The starting design is an 87-residue minibinder set against an HPt domain-containing protein from Alteromonadaceae.

Target sequence: MVLDKQEALDRLGGNIDLLKMLVTKFVGDYQAIPQDINQFLAAGNTEEALRYVHSIKGAAANLGMHDLMQSAKVCEDNIRANNSLTDSEISELDNAYQAVVSASQQL

Starting binder: SEEERKELDELAEKLKEAFIKYKKSGGKKEFLNEMIFYLRKIKKFVKDEDSAKVIEKGLKEKKGIYVIQAAYVVFAFYGGGDYEDLQ

The predicted pose of the binder on its target:
């Protein structure tokens, strides 16, 4: 699922205002995924790129964003294996993020 | 700073561990108190006013639901770690 609202809401004890706040902040924090990842990789900063996608994975999991979580997990695994990401892998992550942005407008 | 980021990551991981113990125990107060301990230390690093209010409510009320809500603010924004197991 792109955004499982009920799952995320259940974790928060039904606090819809908190869910909206958390999703809004997440959307703002990750608005520049290709730019941020490419900046880390171009600087040779593999550890920061890994931390970046790991943080996306963790936040997405907690907010019911399962498709985005899975895309971030793929990126995390590929950075660990290859010390880099391809443009296609970065684009797939950003596409999953953009789907979350669209879904978040219905909260 | 990098040092603050590492400290926050470590505290967030400890908070996660305490929350897992809290859930597995069926809500034992000793693990809730452990969560409160780490949330108090994490609060120093929280710059967003809305996030700080949620965390402060958890620390003041010390009731399971508000402490859990405070923990999820941290998990969503303020630390690294693997949060997949928080179900």

The binder's fourth helix lays Q69, Y72 and F77 across a surface that includes target L12, L18, L22 and F26. Its first helix meets target E48 and R51, while its C-terminal loop reaches target H54 and K57. All structures and binding effects here are computed rather than measured. Each round mutates the current lead, initially this design.

## Round 1: E84N/L86M

In the binder's terminal loop, E84 forms a salt bridge with target K57, and L86 grazes target N62. The E84N/L86M change decreases predicted affinity. N84 finds no lasting partner, while M86 still only grazes. The lost bridge may matter, but the mutations are not tested separately.

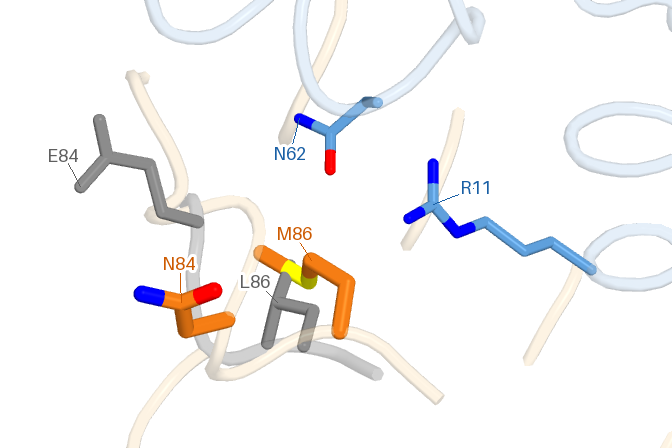
E84N/L86M near target R11 and N62, with the old binder overlaid on the new pose, old side chains gray, new ones orange and target residues blue. Each close-up shows one of several predicted models, with close polar atoms joined by dashes; the text goes by what most predictions agree on, which may be fewer bonds.

## Round 2: Y83E

Binder Y83, in the same loop, rests on target G58. The short version for Y83E: likely worse binding. Glutamate holds no contact, and binder G81 loses its backbone hydrogen bond to target H54. An aromatic ring probably covers the surface over a glycine better than a carboxylate can.

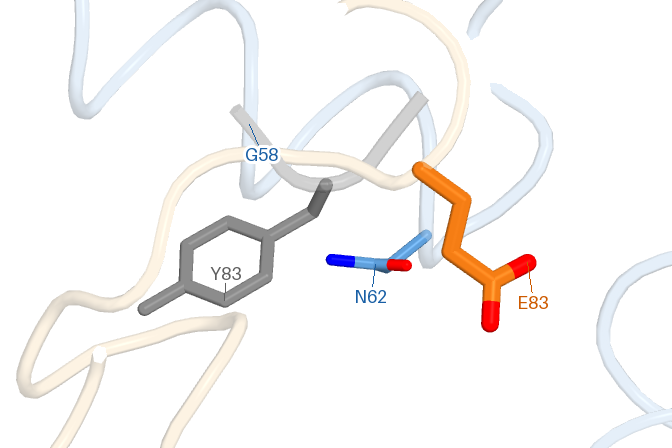
Y83E with target G58 and N62.

## Round 3: D82E

The binder's loop residue D82 lightly touches target H54 and K57. D82E is predicted to hinder binding. E82 has no stable contact, and binder G81 again loses its hydrogen bond. Since charge is conserved, the extra length may be unsettling the loop.

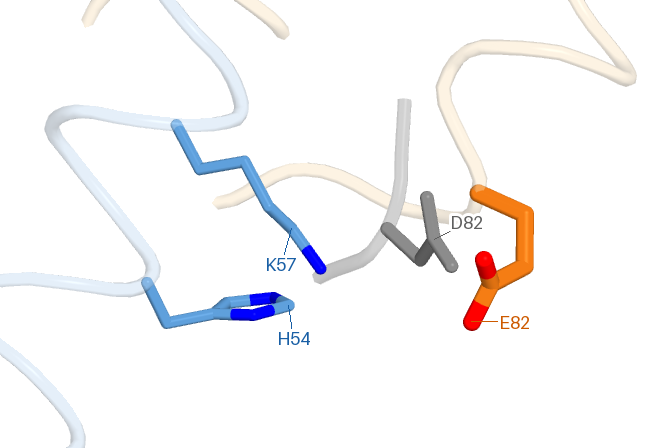
D82E with target H54 and K57.

## Round 4: E84S

Serine replaces binder E84, the partner of target K57. For this variant, modelled affinity stays about level with the current lead, which is retained. S84 skims target R11 and A61, while binder D82 takes over the salt bridge, plausibly supplying compensation that was absent in round 1.

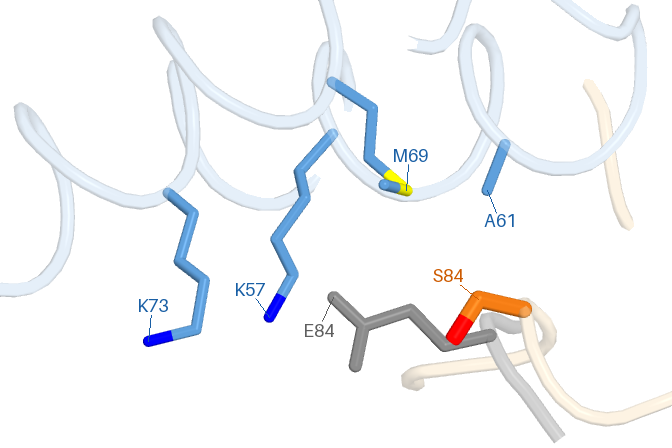
E84S with target K57, A61, M69 and K73.

## Round 5: R5Y/L86F

Binder R5, in helix 1, lies against target R51 despite their shared charge, and L86 brushes target N62. The R5Y/L86F change lowers computed affinity. Both rings make only glancing contact. Binder Y83 gains contacts with target R11 and A61, but these apparently cannot offset looser packing at position 5 and the loss of G81's hydrogen bond.

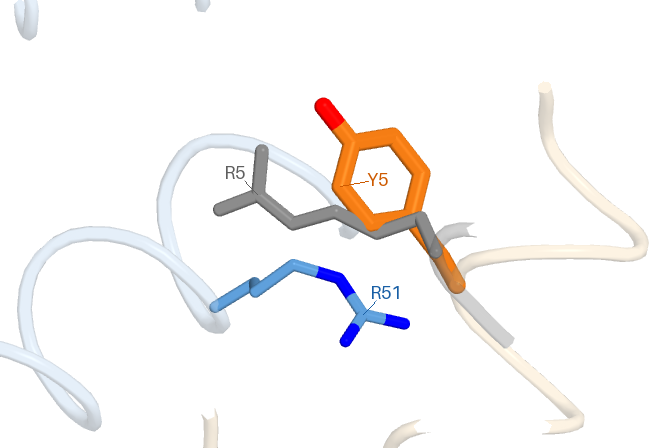
R5Y with target R51.

## Round 6: E2D/D50S

Binder E2, in helix 1, sits near the like-charged target E48, and D50, in helix 3, leans on target M21. The short version for E2D/D50S: likely no change, and neither is kept. D2 disengages and S50 preserves the packing. Binder D48 gains a salt bridge to target K25 as Y72 leaves target N62, perhaps an even trade.

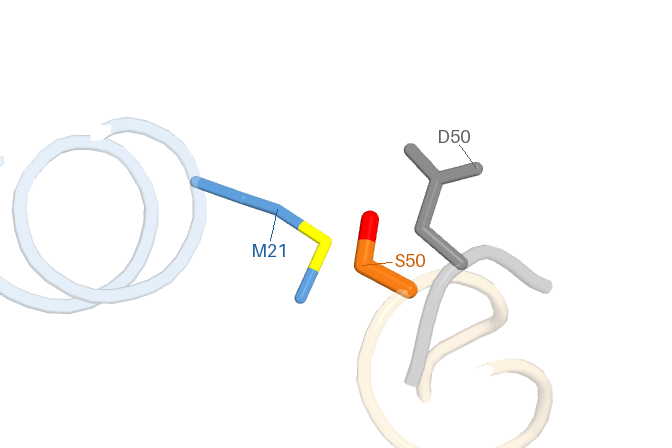
D50S with target M21.

## Round 7: F77W

Binder F77, in helix 4, nestles against target L22, K25 and F26. For this binder, F77W is expected to hinder binding. Tryptophan touches the same residues, so the contacts do not explain the decline, although its larger ring may fit less comfortably.

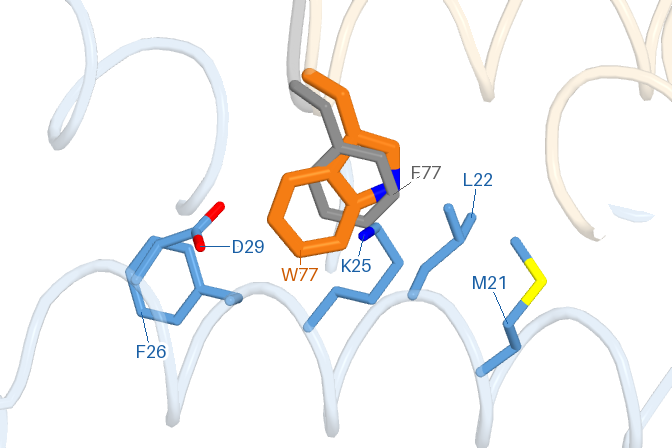
F77W with target M21, L22, K25, F26 and D29.

## Round 8: G81P

The backbone of binder G81 hydrogen-bonds to target H54. For the G81P variant, predicted affinity falls. Proline loses that bond and merely brushes target N62, while binder F77 slips off target F26. Proline lacks an amide hydrogen and restricts the backbone, either of which could disrupt this loop.

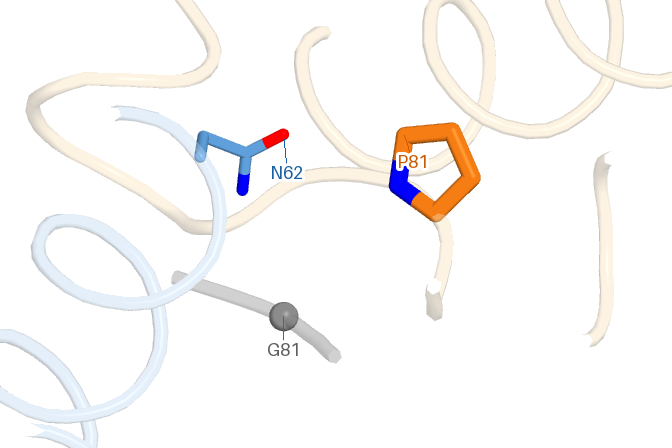
G81P near target N62, with the old binder overlaid on the new pose.

## Round 9: E2G

Glycine removes the charge that binder E2 holds near target E48. The E2G change does not appreciably alter modelled affinity and is set aside. G2 makes no steady contact, and binder D82 pairs with target K57. As with D2 earlier, any repulsion relieved seems minor.

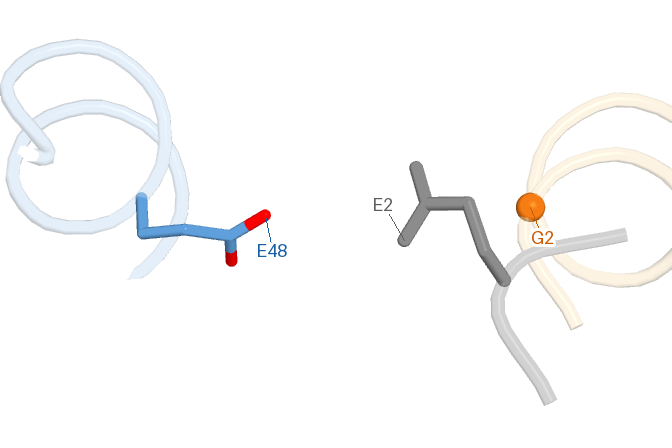
E2G with target E48.

## Round 10: R5E/I68L

Binder R5 adjoins target R51, while I68, in helix 4, just reaches target R11. The short version for R5E/I68L: likely worse binding. E5 ends up near target E48 without pairing with R51, L68 loses touch, and binder G81's hydrogen bond disappears. Repulsion between the glutamates may contribute.

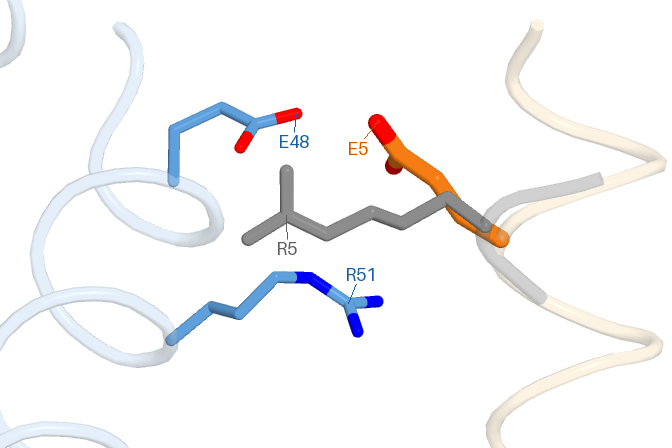
R5E with target E48 and R51.

## Round 11: G58A/G80N

Binder G58, in helix 3, has no regular target contact, and G80, in the terminal loop, grazes target H54. G58A/G80N is predicted to help binding and becomes the current lead. N80 hydrogen-bonds to target R51 and S55, packs against R51 and H54, and adds a backbone bond to H54. Binder D48 and D82 gain salt bridges to target K25 and K57, respectively. An amide, both donor and acceptor, seems suited to this polar patch. A58 stays off the interface but could steady its helix, so neither mutation earns sole credit.

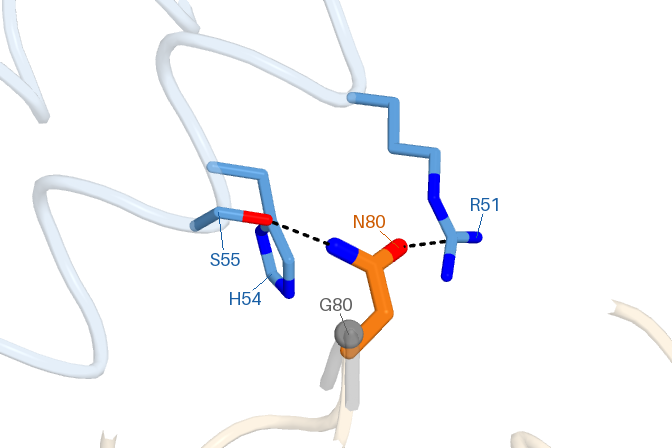
G80N with target R51, H54 and S55.

## Round 12: A12S

Binder A12, in helix 1, does not engage the target. For the A12S variant, computed affinity falls relative to the new lead. Serine makes no contact either, yet binder N80 loses its bond to target S55, and D82 its bridge. The effect is presumably indirect, perhaps through serine's weaker helix preference.

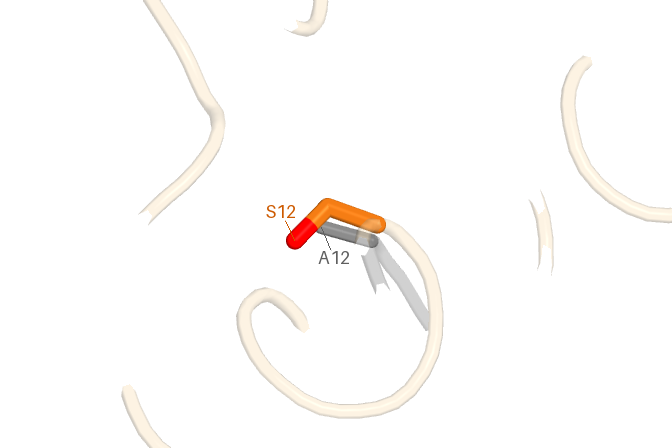
A12S, with no target residue close enough to draw.

## Round 13: D82Y

Binder D82 now pairs with target K57. The D82Y change decreases predicted affinity. Tyrosine forfeits the bridge and only skims target N62. Together with D82E, this suggests that the loop prefers a short side chain here.

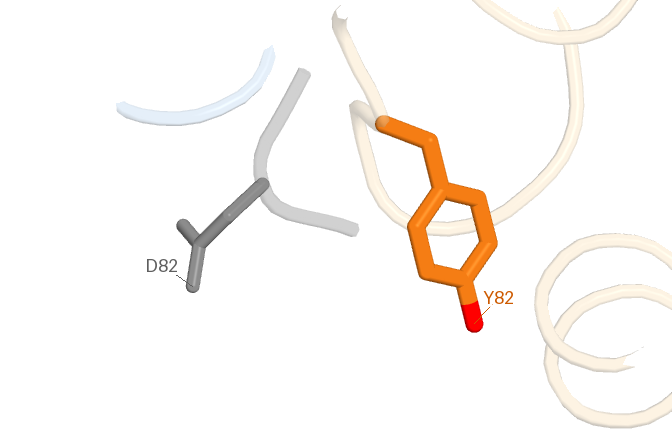
D82Y, with the old binder overlaid on the new pose and no target residue close enough to draw.

## Round 14: R5Y/D9E

In the current lead, binder R5 bridges to target E48 and lies against target R51, which pairs with binder D9. The short version for R5Y/D9E: likely worse binding. Both replacements scarcely reach R51. Binder E2 pairs with it instead, apparently too little to replace the original charge network.

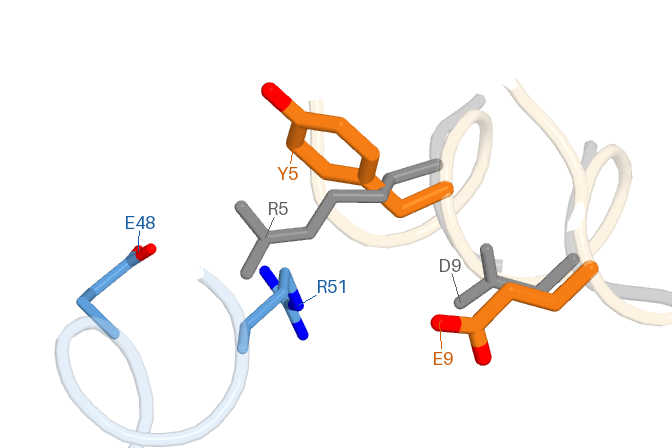
R5Y/D9E with target E48 and R51.

## Round 15: D50F/E84Q

Binder D50 rests on target M21, and E84 pairs with target K57. D50F/E84Q is predicted to hinder binding severely. F50 spreads over target L18, M21 and L22, Q84 trades the bridge for packing against target A61, and binder N80 releases target S55. Lost polar bonds or crowding by the ring could outweigh the added hydrophobic contact.

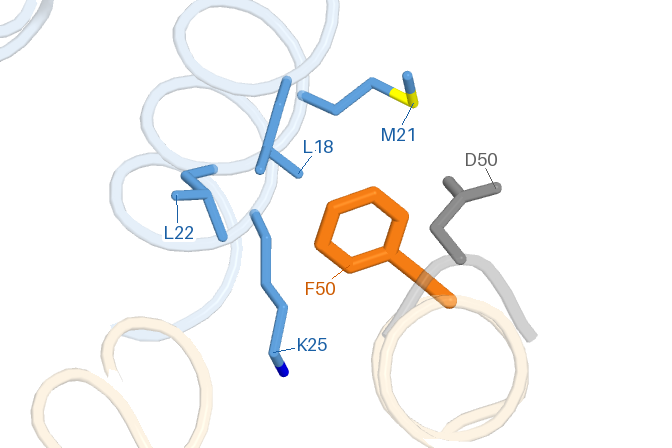
D50F with target L18, M21, L22 and K25.

## Round 16: F37Y

Binder F37, in helix 2, lies outside the interface. For the F37Y variant, expected affinity stays roughly level, and the lead stands. No contacts change, so the added hydroxyl appears to be simply tolerated.

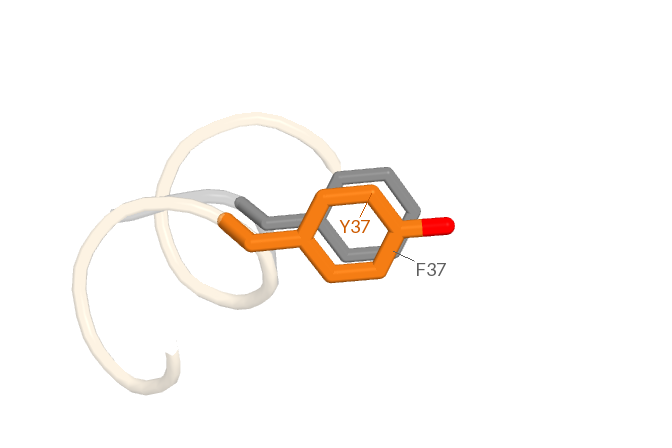
F37Y, with no target residue close enough to draw.

## Round 17: Q69E/L86F

Binder Q69, in helix 4, hydrogen-bonds to target N15 and the L12 backbone while packing against L12 and L18. Binder L86 brushes target R11 and N62. The Q69E/L86F change sharply decreases modelled affinity. E69 keeps N15 and L18 but loses L12, F86 disengages, and binder N80 and D82 shed contacts. Glutamate cannot donate a hydrogen bond to a backbone carbonyl, a plausible cause, though L86F may share the blame.

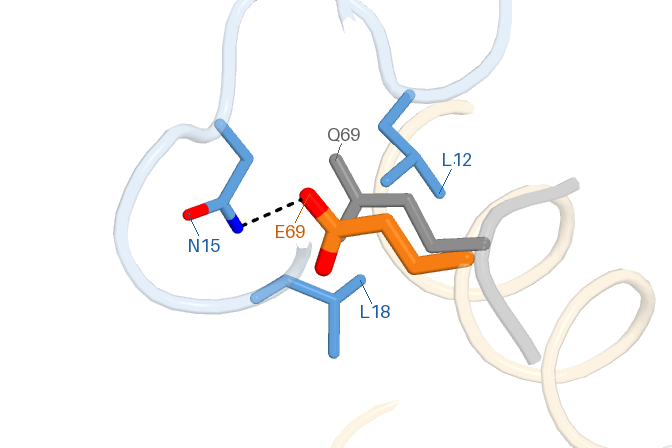
Q69E with target L12, N15 and L18.

## Round 18: G81N

Binder G81 still meets target H54 through its backbone. The short version for G81N: likely no change, so glycine stays. Unlike proline, asparagine preserves the bond, suggesting that the backbone matters most here. Binder D9's salt bridge and N80's backbone bond vanish without evident cost.

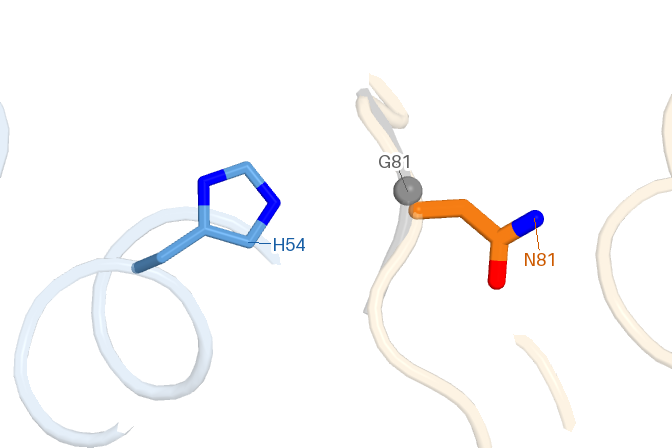
G81N with target H54.

## Round 19: A76I

Binder A76, in helix 4, only just reaches target A59 and N62. For this binder, A76I is predicted to help binding, and it is kept. Isoleucine packs against both and against target L63. Its branched hydrocarbon probably fills space that alanine left open, outweighing the loss of binder D82's salt bridge.

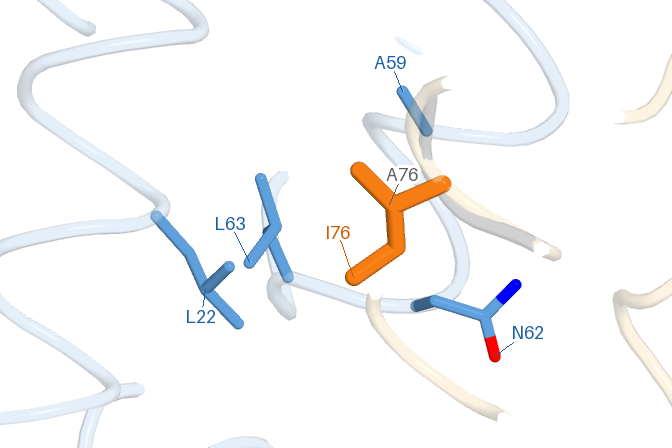
A76I with target L22, A59, N62 and L63.

## What the target wants

The best design carries G58A/A76I/G80N and is predicted to bind far better than the start, with a confidently modelled interface.

Final binder: SEEERKELDELAEKLKEAFIKYKKSGGKKEFLNEMIFYLRKIKKFVKDEDSAKVIEKALKEKKGIYVIQAAYVVFIFYGNGDYEDLQ

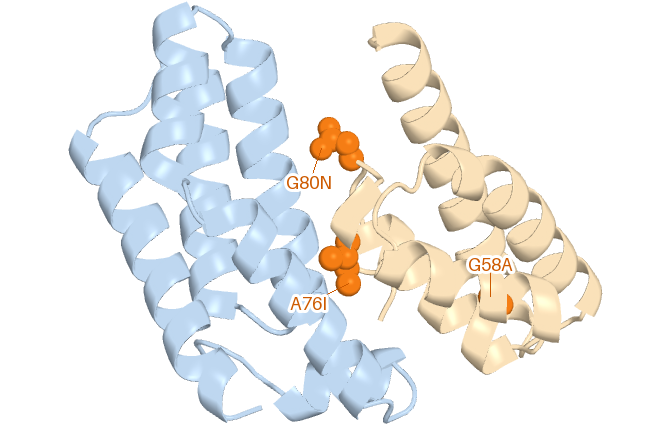
The final complex, with the target pale blue, the binder pale orange and the G58A/A76I/G80N side chains as orange spheres.

The predictions favor an interface carried by binder helix 4: an amide at 69 for target L12 and N15, a branched hydrophobe at 76 for target A59, N62 and L63, and phenylalanine over tryptophan at 77. Binder Y72 packs alongside them but is never varied. In the binder's loop, they favor asparagine at 80 for target R51, H54 and S55 (tested only with alanine at 58), a backbone able to hydrogen-bond at 81, aspartate at 82 and tyrosine over glutamate at 83. Binder R5 and D9 suit the charged target pair E48 and R51.

They disfavor proline at binder position 81, longer side chains at 82 and serine at 12. The steepest predicted losses come from D50F/E84Q and Q69E/L86F, both of which add an aromatic ring while giving up specific polar bonds.